Shaping an antibody Fv against a Bradyrhizobium DUF6894 protein

The target is a DUF6894 domain-containing protein from Bradyrhizobium, and the binder is an antibody Fv.

Target sequence: MPRYFFHISDSSSLDDAGTELPDIAAARAEAVQMSGQIIKQGSMGNLWKDIPWEMKVTDGPLPHGRTLFVLRFTALQSEPPS

Starting design: VH: QVQLQESGPGLVKPSETLSLTCTVSGGSKKIFFLPAGWIRQPPGKGLEWIGSIHGIGGTYYNPSLKSRVTISVDTSKNQFSLKMNSMTAADTAVYYCARFRIHFLPSPYGTFTLYLAYWGQGTLVTVSS VL: QSALTQPPSVSGAPGQRVAISCTGSSANIGAGGVRHWYQQLPRTAPKLLIYGSSNRASGVPDRFSGSQSGTSASLVITGLQPEDEADYFCQSYDNSSGIVVFGTGTKVTVL

Computed backbone of the complex, before any changes:
């Protein structure tokens, strides 16, 4: 099975171990699930006040693994029209 | 690399409030992205988690200490702090600040766990009359 | 929250194998039953040894290994060295409550 590496914003949480998953569709599903748990618990700061964070998924450990996809998370507060 | 340094008084009188600060340097400039926490160790005894702060919003505390503990972050100074009210002799311990990293748990769990990847040197706090 | 249970002490001669258990319950081990391990040398801060039950932290010799089964986890030191004399703590994390639980600690003595 292919191995996927799930990294969070900058180098603050790099995945050196990776996870064996059957395909990239499974990797996308896991990325969504893991990111949802992080957001729910507030573990990556307050989305309303912090700069965006992202989850980058690669086919090997960084810096050598190739990026397969990126999930990016941000929240924007609209101001009323003046 | 990431370095953590505790600062604050080494001596606190009974019933007073302990105030400690942890300054984070090196590594990522955005230290508040990862959870950070406070752990203590009475002399000759084990480790006790006091609480954690997850970014600017979420705080989590040891239920046995929750009523007298507050953890906060100052992002402009790259610092986070511990306040503990009503100190007694039983609170004499080495106090550590620490920063977590995330380990992912794939399906069927679909979640994460946290481990303490970076520790400060610790500071002894003595509560004495 | 109950602490994770570890033996108070274990000992071995240089070159021998020692194992440290870390036992919890479904109430305090978190999803997947994952345990992390820390080494605390005398008069120093703890340092990360094993994360995710079996992954060695950077710079940790491969004579240290970890595993889990059921509600228990184990840290094994093979080829025991005098510098391995330290206190060892396991730790779990409950994502739903945000609670961190440490083990009771094990003193390893090298004879």
């Amino acid at each position: 099975m292919p191995r996927y590496f799930f990294h969070i914003s900058d180098s603050s949480s790099l995945d050196d171990a990776g996870t064996e998953l059957p395909d990239i569709a499974a990797a996308r599903a896991e990325a969504v699930q893991m990111s949802g748990q992080i957001i729910k618990q507030g573990s990556m700061g307050n989305l309303w006040k912090d700069i965006p964070w992202e989850m980058k998924v690669t086919d090997g450990p960084l810096p050598h693994g190739r990026t397969l996809f990126v999930l990016r998370f941000t929240a924007l507060q609209s101001e009323p029209p003046s | 690399q990431v370095q953590l340094q505790e600062s604050g008084p080494g001596l606190v009188k009974p019933s007073e409030t302990l105030s400690l600060t942890c300054t984070v340097s090196g590594g990522s400039k955005k230290i508040f992205f990862l959870p950070a926490g406070w752990i203590r160790q009475p002399p000759g005894k084990g480790l006790e988690w006091i609480g954690s702060i997850h970014g600017i919003g979420g705080t989590y505390y040891n239920p046995s200490l929750k009523s007298r503990v507050t953890i906060s972050v100052d992002t402009s100074k790259n610092q986070f702090s511990l306040k503990m009210n009503s100190m007694t002799a039983a609170d004499t311990a080495v106090y550590y600040c620490a920063r977590f990293r995330i380990h992912f748990l794939p399906s069927p769990y679909g979640t994460f766990t946290l481990y303490l990847a970076y520790w400060g040197q610790g500071t002894l706090v003595t509560v004495s009359s | 929250q109950s602490a994770l249970t570890q033996p108070p002490s274990v000992s071995g001669a240089p070159g021998q194998r020692v194992a440290i258990s870390c036992t919890g319950s479904s109430a305090n081990i978190g999803a997947g039953g994952v345990r992390h391990w820390y080494q605390q040398l005398p008069r120093t801060a703890p340092k990360l040894l094993i994360y995710g039950s079996s992954n060695r932290a950077s710079g940790v010799p491969d004579r240290f290994s970890g595993s889990q089964s059921g509600t228990s986890a184990s840290l094994v030191i093979t080829g025991l060295q005098p510098e391995d004399e330290a206190d060892y703590f396991c730790q779990s994390y409950d994502n739903s409550s945000g609670i961190v639980v440490f083990g009771t600690g094990t003193k390893v003595t090298v004879l």

Residues are numbered sequentially along each chain. Binder residues carry a VH or VL label, and unlabelled residues belong to the target. All structures and outcomes here are computed from models of the interface, and none is measured.

The starting design sits mainly on its CDR-H3 loop. VH Phe104 rests among Phe6, Ile8 and Met55 of the target's strands and Met34 and Ile38 of its helix. Along that helix, VH Ser107 hydrogen-bonds to Glu30, the VH Gly110 backbone bonds to Gln33, and VH Phe112 lies against Gln37, Ile38 and Gln41. VH His54, VH Tyr60, VL Tyr93 and VL Asn95 gather around Gln41, while VH Leu34, VH Arg101 and VH Ile102 meet the loop from Ser12 to Leu14.

1. VH F33I with VH L105R gives a poorer predicted binder than the starting design. In CDR-H1, VH Ile33 settles against Met44, which the phenylalanine only grazed, and VH position 105 has no lasting contact before or after. Elsewhere, VH Ser107 loses its hydrogen bonds to Glu30, which may outweigh the added packing.

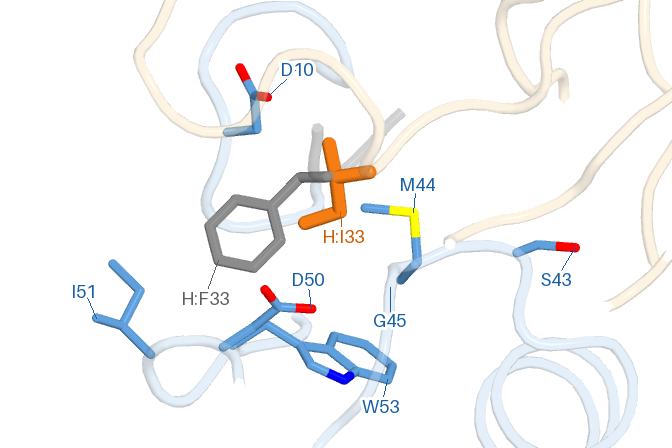
VH F33I near Met44 and Ile51, with the old side chain in gray, the new one in orange and target residues in blue. Throughout, dashed lines are the polar contacts of just the one model drawn; a bond that most other predictions lack is treated as absent in the text.

2. VH S107K and VH Y109N, both in CDR-H3, are predicted to be very damaging. The serine bonded to Glu30, while the tyrosine only brushed Gln33. Lysine could in principle pair with glutamate, but may be too long for a spot that fits serine. The variant cannot be placed reliably, so this remains conjecture.

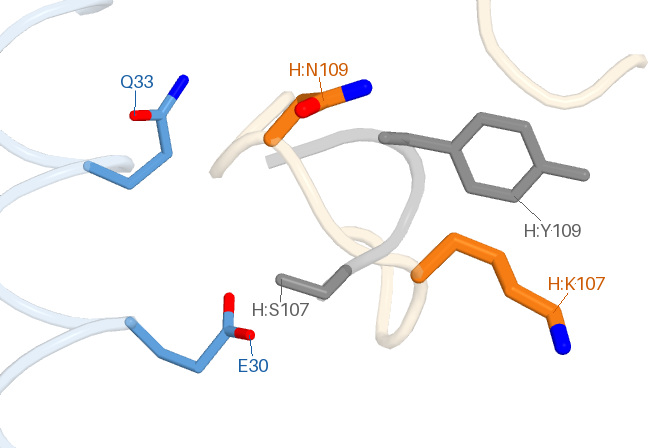
VH S107K and VH Y109N overlaid on the earlier design's pose, beside Glu30 and Gln33.

3. The pair VH R101I and VH F112Y scores below the starting design. Isoleucine gives up the arginine's hydrogen bond to the Leu14 backbone and hardly reaches that loop. VH Tyr112 keeps the packing on Gln37 and Ile38 and bonds to Gln41 and Ser43, but VL Tyr93 loses its own bond to Gln41. The new hydroxyl may partly displace an existing partner.

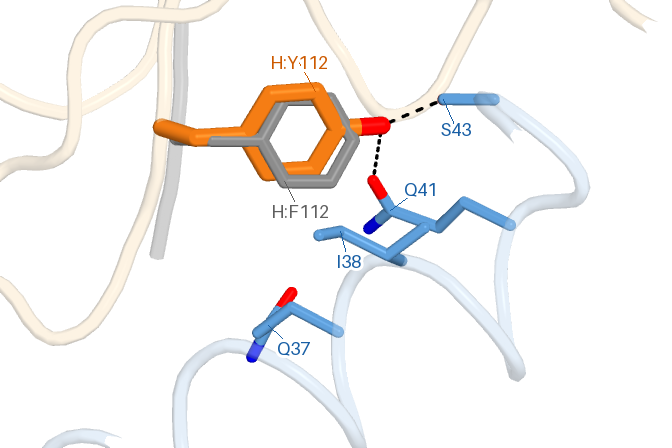
VH F112Y with Gln37, Ile38, Gln41 and Ser43.

4. Combining VH S107T with VL N95F makes a poorer predicted binder. Threonine keeps a hydroxyl and preserves the bonds to Glu30. In CDR-L3, VL Phe95 retains the backbone bond to Gln41 and adds packing on Gln37. The contacts offer no explanation for the decline.

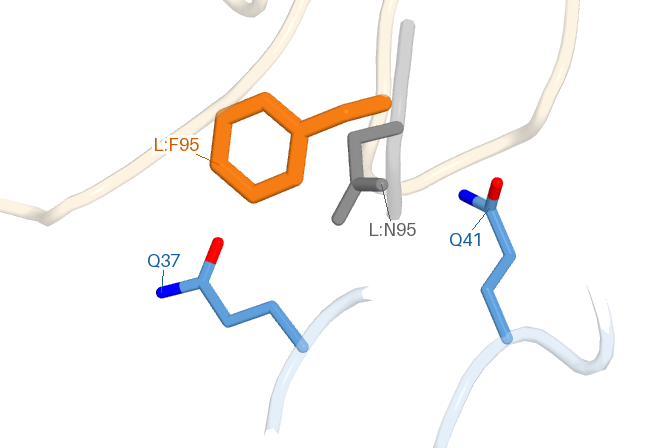
VL N95F beside Gln37 and Gln41.

5. With VH F32L and VH F112D, the design scores far below the start. VH Phe32 had no stable contact, whereas VH Phe112 covered Gln37, Ile38 and Gln41. No dependable binding mode emerges. Replacing that ring with a short, charged side chain beside hydrophobic Ile38 is the likelier cause.

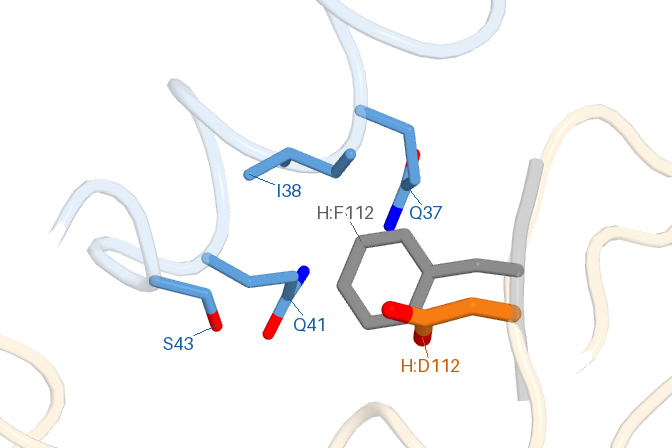
VH F112D with Gln37, Ile38, Gln41 and Ser43.

6. VH F104W together with VL Y93V is predicted to be tolerated, with no clear change. Tryptophan keeps the phenylalanine's hydrophobic partners, reaches Asp15 and bonds to the Phe6 backbone. Valine cannot make the tyrosine's hydrogen bond to Gln41. A gain and a loss may cancel, or both may be minor. The starting design remains the best design so far.

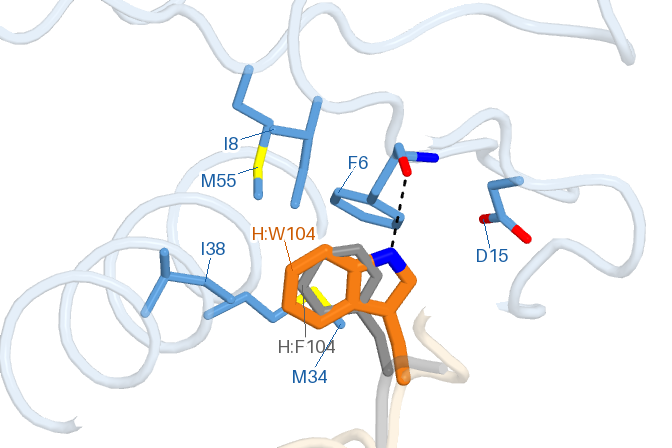
VH F104W among Phe6, Ile8, Asp15, Met34, Ile38 and Met55.

7. VH F104E and VH L105F yield a much poorer predicted binder. VH Leu105 had no settled partner, but VH Phe104 filled the hydrophobic pocket between strands and helix. Burying a carboxylate there would cost it its water with little in return, a plausible reason, although the variant's position on the target is uncertain.

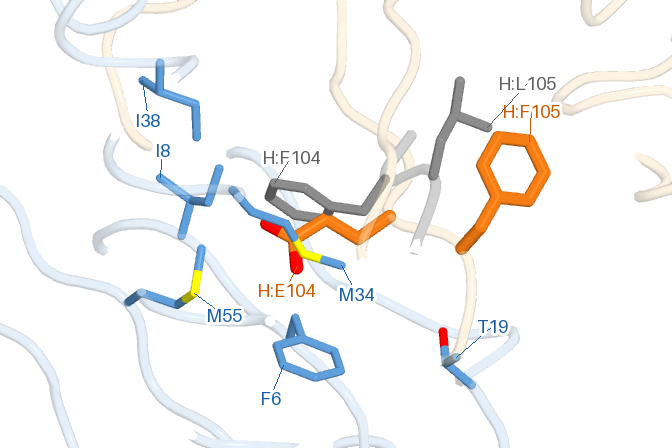
VH F104E and VH L105F placed on the earlier design's pose, near Phe6, Ile8, Met34, Ile38 and Met55.

8. Making VH I102L and VH G110R is predicted to be damaging. Leucine packs against Ile38 and Met44 but lacks the earlier backbone bond to Ser13. Arginine leans on Gln33 where the glycine backbone bonded to it, and VL Tyr93 lets go of Gln41. Glycine may allow a loop shape that arginine disfavors, though neither mutation is tested alone.

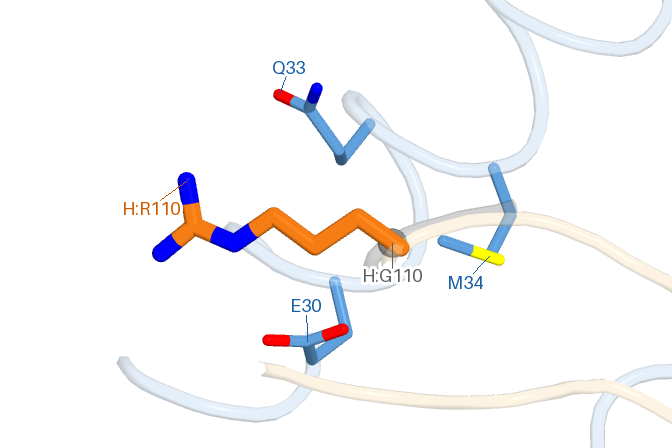
VH G110R near Glu30, Gln33 and Met34.

9. The variant carrying VH S107D and VL Y93I scores far below the start. Both original side chains made hydrogen bonds, to Glu30 and Gln41 respectively, and the model now finds no convincing placement. Since removing VL Tyr93 was tolerated within step 6, repulsion between the new aspartate and Glu30 is the stronger suspect.

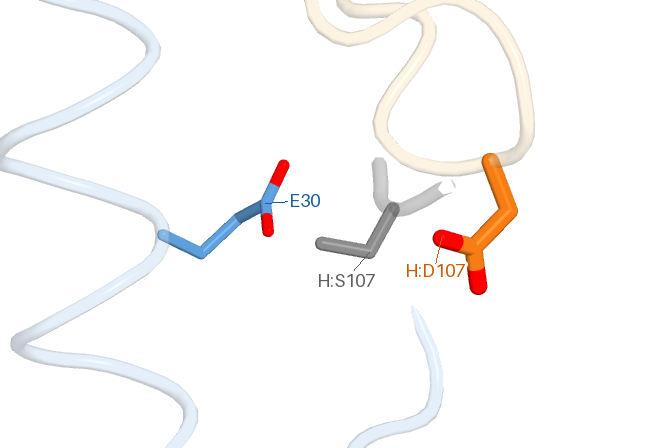
VH S107D beside Glu30.

10. VH G57D with VH I102F gives a better predicted binder. VH Phe102 packs on Ile8 and Ile38, without the isoleucine's backbone bond to Ser13 in this model. Its ring reaches Ile8, which the leucine of step 8 did not, and may cover the hydrophobic patch more fully. In CDR-H2, VH Asp57 skims Gly42 and Gly45, where glycine had no regular contact, and CDR-H1 gains packing on Ser9, Ser13 and Ile51. Both mutations carry forward into the new best design so far.

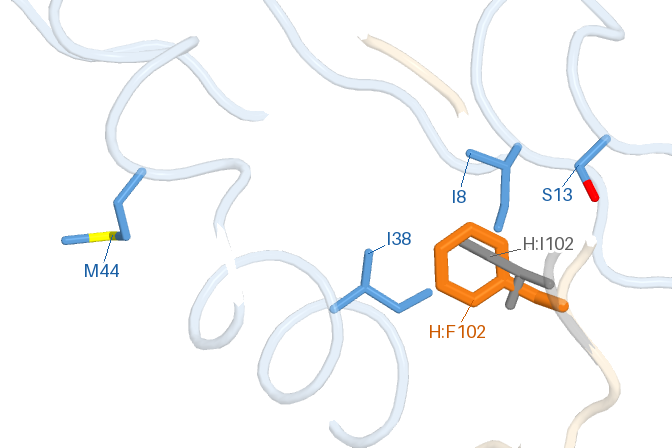
VH I102F with Ile8, Ser13, Ile38 and Met44.

11. Adding VH F32H and VH G58Q is predicted to be advantageous. VH Phe32 had come to touch Asn46 and Ile51, and histidine keeps only the packing on Ile51. Glutamine rests on Gly42, which glycine scarcely reached. VH His54 trades Gln41 for packing on Ser43, while VH Ile56 leaves Gly45 to pack on Asp50 and make a backbone bond to it. This reseating of CDR-H2 may explain the gain, and both mutations are kept.

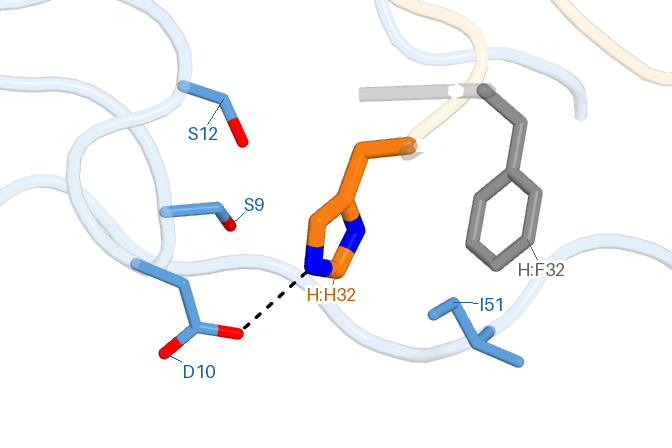
VH F32H, with the old binder overlaid on the new pose, near Ser9, Asp10, Ser12 and Ile51.

12. VH F104Y plus VL G98D scores well below the best design so far. Tyrosine bonds to Glu30 and stays on Phe6 and Met34, but loses Ile8, Ile38 and Met55, as though its hydroxyl draws the ring partly out of the pocket. VL Asp98 bonds to Gln41, which glycine only grazed. VH Ile56 also leaves Asp50, and the new hydrogen bonds seem poor compensation.

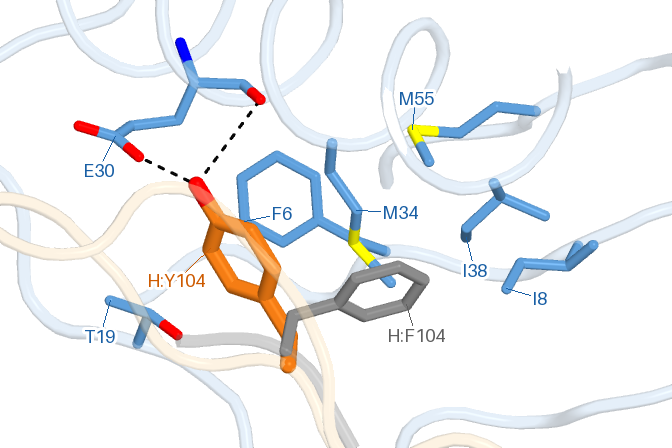
VH F104Y with Phe6, Ile8, Glu30, Met34, Ile38 and Met55.

13. A much poorer predicted binder results from VH G55A and VL Y51R. Alanine presses on Gly45, which glycine lightly touched. In the VL framework, arginine swaps the tyrosine's packing on Ala17 for a salt bridge with Asp16. Meanwhile VH Ile56 loses Asp50 and VH His32 loses Ile51. Even an added methyl group may unseat CDR-H2, but the arginine could also be responsible.

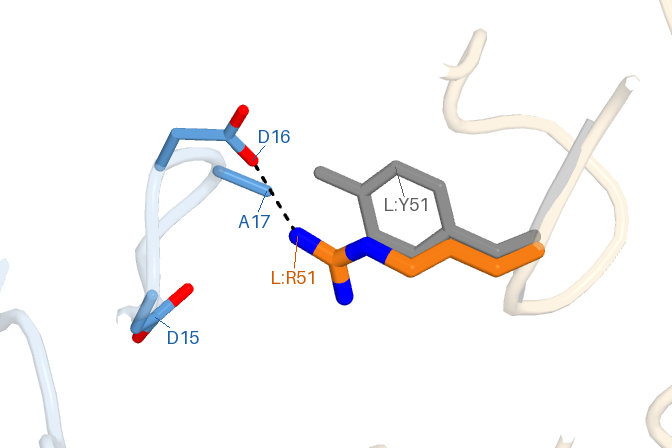
VL Y51R near Asp15, Asp16 and Ala17.

14. VH Y60H with VL S96T scores above the best design so far. Histidine gives up the tyrosine's hydrogen bonds and packing at Gln41, and threonine, like serine, only brushes that residue. VL Asn95 also loses its backbone bond to Gln41, while VH Gln58 gains packing on Gly45. These contacts do not readily explain the improvement, but suggest that bonds to Gln41 are dispensable. Both mutations are retained.

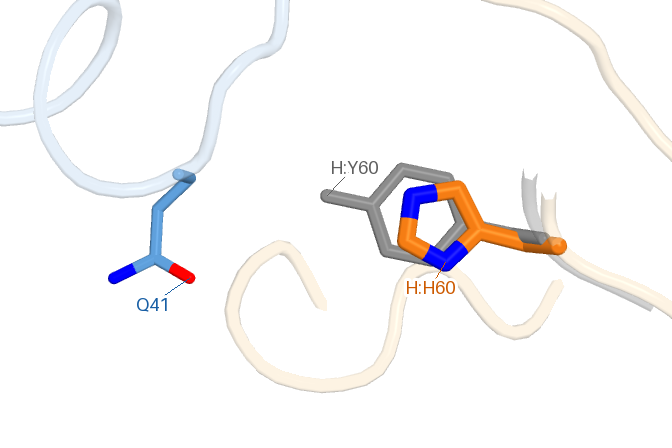
VH Y60H beside Gln41.

15. Pairing VH H54N with VH F104W is predicted to be strongly damaging. Asparagine loses the histidine's packing and hydrogen bond at Ser43. Tryptophan leaves Phe6, Ile8, Ile38 and Met55, lying instead along Gln33, Met34 and Gln37 and bonding to Glu30. The binder shifts, and VH Ile56 releases Lys49 and Asp50. Tryptophan fitted in step 6, so its behavior here probably depends on the loss of VH His54 or on the mutations kept since.

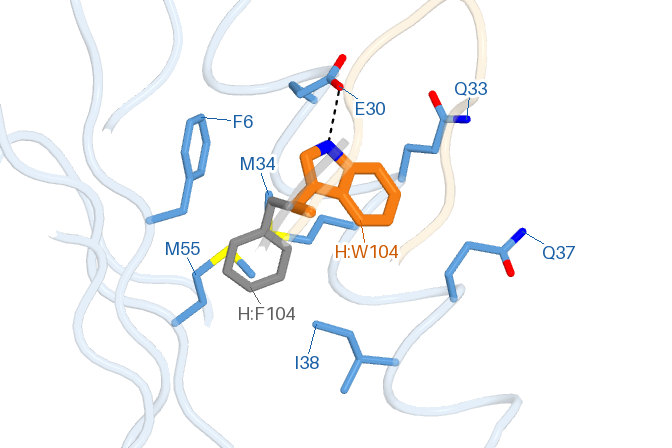
VH F104W with Phe6, Glu30, Gln33, Met34, Gln37, Ile38 and Met55.

The best design overall comes from step 14 and is a far better predicted binder than the start, with a confidently modelled interface. It carries VH F32H, G57D, G58Q, Y60H and I102F, along with VL S96T.

Final design: VH: QVQLQESGPGLVKPSETLSLTCTVSGGSKKIHFLPAGWIRQPPGKGLEWIGSIHGIDQTHYNPSLKSRVTISVDTSKNQFSLKMNSMTAADTAVYYCARFRFHFLPSPYGTFTLYLAYWGQGTLVTVSS VL: QSALTQPPSVSGAPGQRVAISCTGSSANIGAGGVRHWYQQLPRTAPKLLIYGSSNRASGVPDRFSGSQSGTSASLVITGLQPEDEADYFCQSYDNTSGIVVFGTGTKVTVL

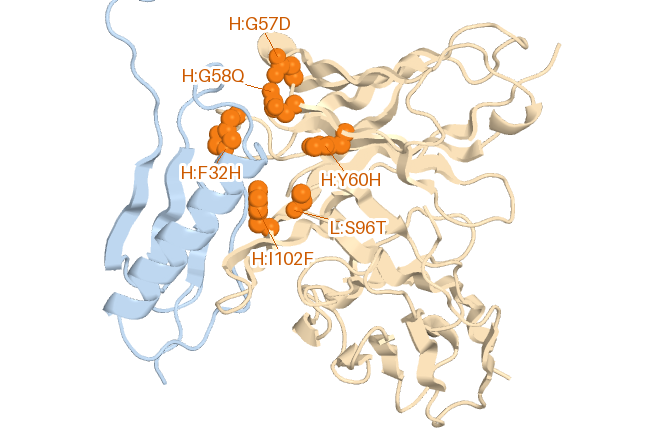
The whole final complex, with the target in pale blue, the binder in pale orange and side chains that differ from the start as orange spheres.

Because the mutations come in pairs, individual preferences are inferences. The predictions favor an aromatic core in CDR-H3, with VH Phe104 in the pocket of Phe6, Ile8, Met34, Ile38 and Met55, VH Phe102 beside it on Ile8, Ile38 and Met44, and VH Phe112 along the helix. Around this core they favor a small hydroxyl side chain at VH 107 for Glu30, glycine at VH 110 near Gln33, and VH Arg101, which bonds to the Leu14 backbone and, in the final model, pairs with Asp16.

They also favor CDR-H2 seated on the loop from Ser43 to Asp50. That means histidine at VH 54, glycine at VH 55, isoleucine at VH 56 against Lys49 and Asp50, aspartate at VH 57, which ends in a salt bridge with Lys49, and glutamine at VH 58 on Gly45 and Asn46. VH His32 on Met44 and Ile51 and VL Tyr51 on Ala17 flank the site.

The predictions argue against charged side chains at VH 104, 107 or 112, against a hydroxyl on the VH 104 ring, and against giving up pocket packing or the hold on Asp50 for new polar contacts, including extra hydrogen bonds to Gln41.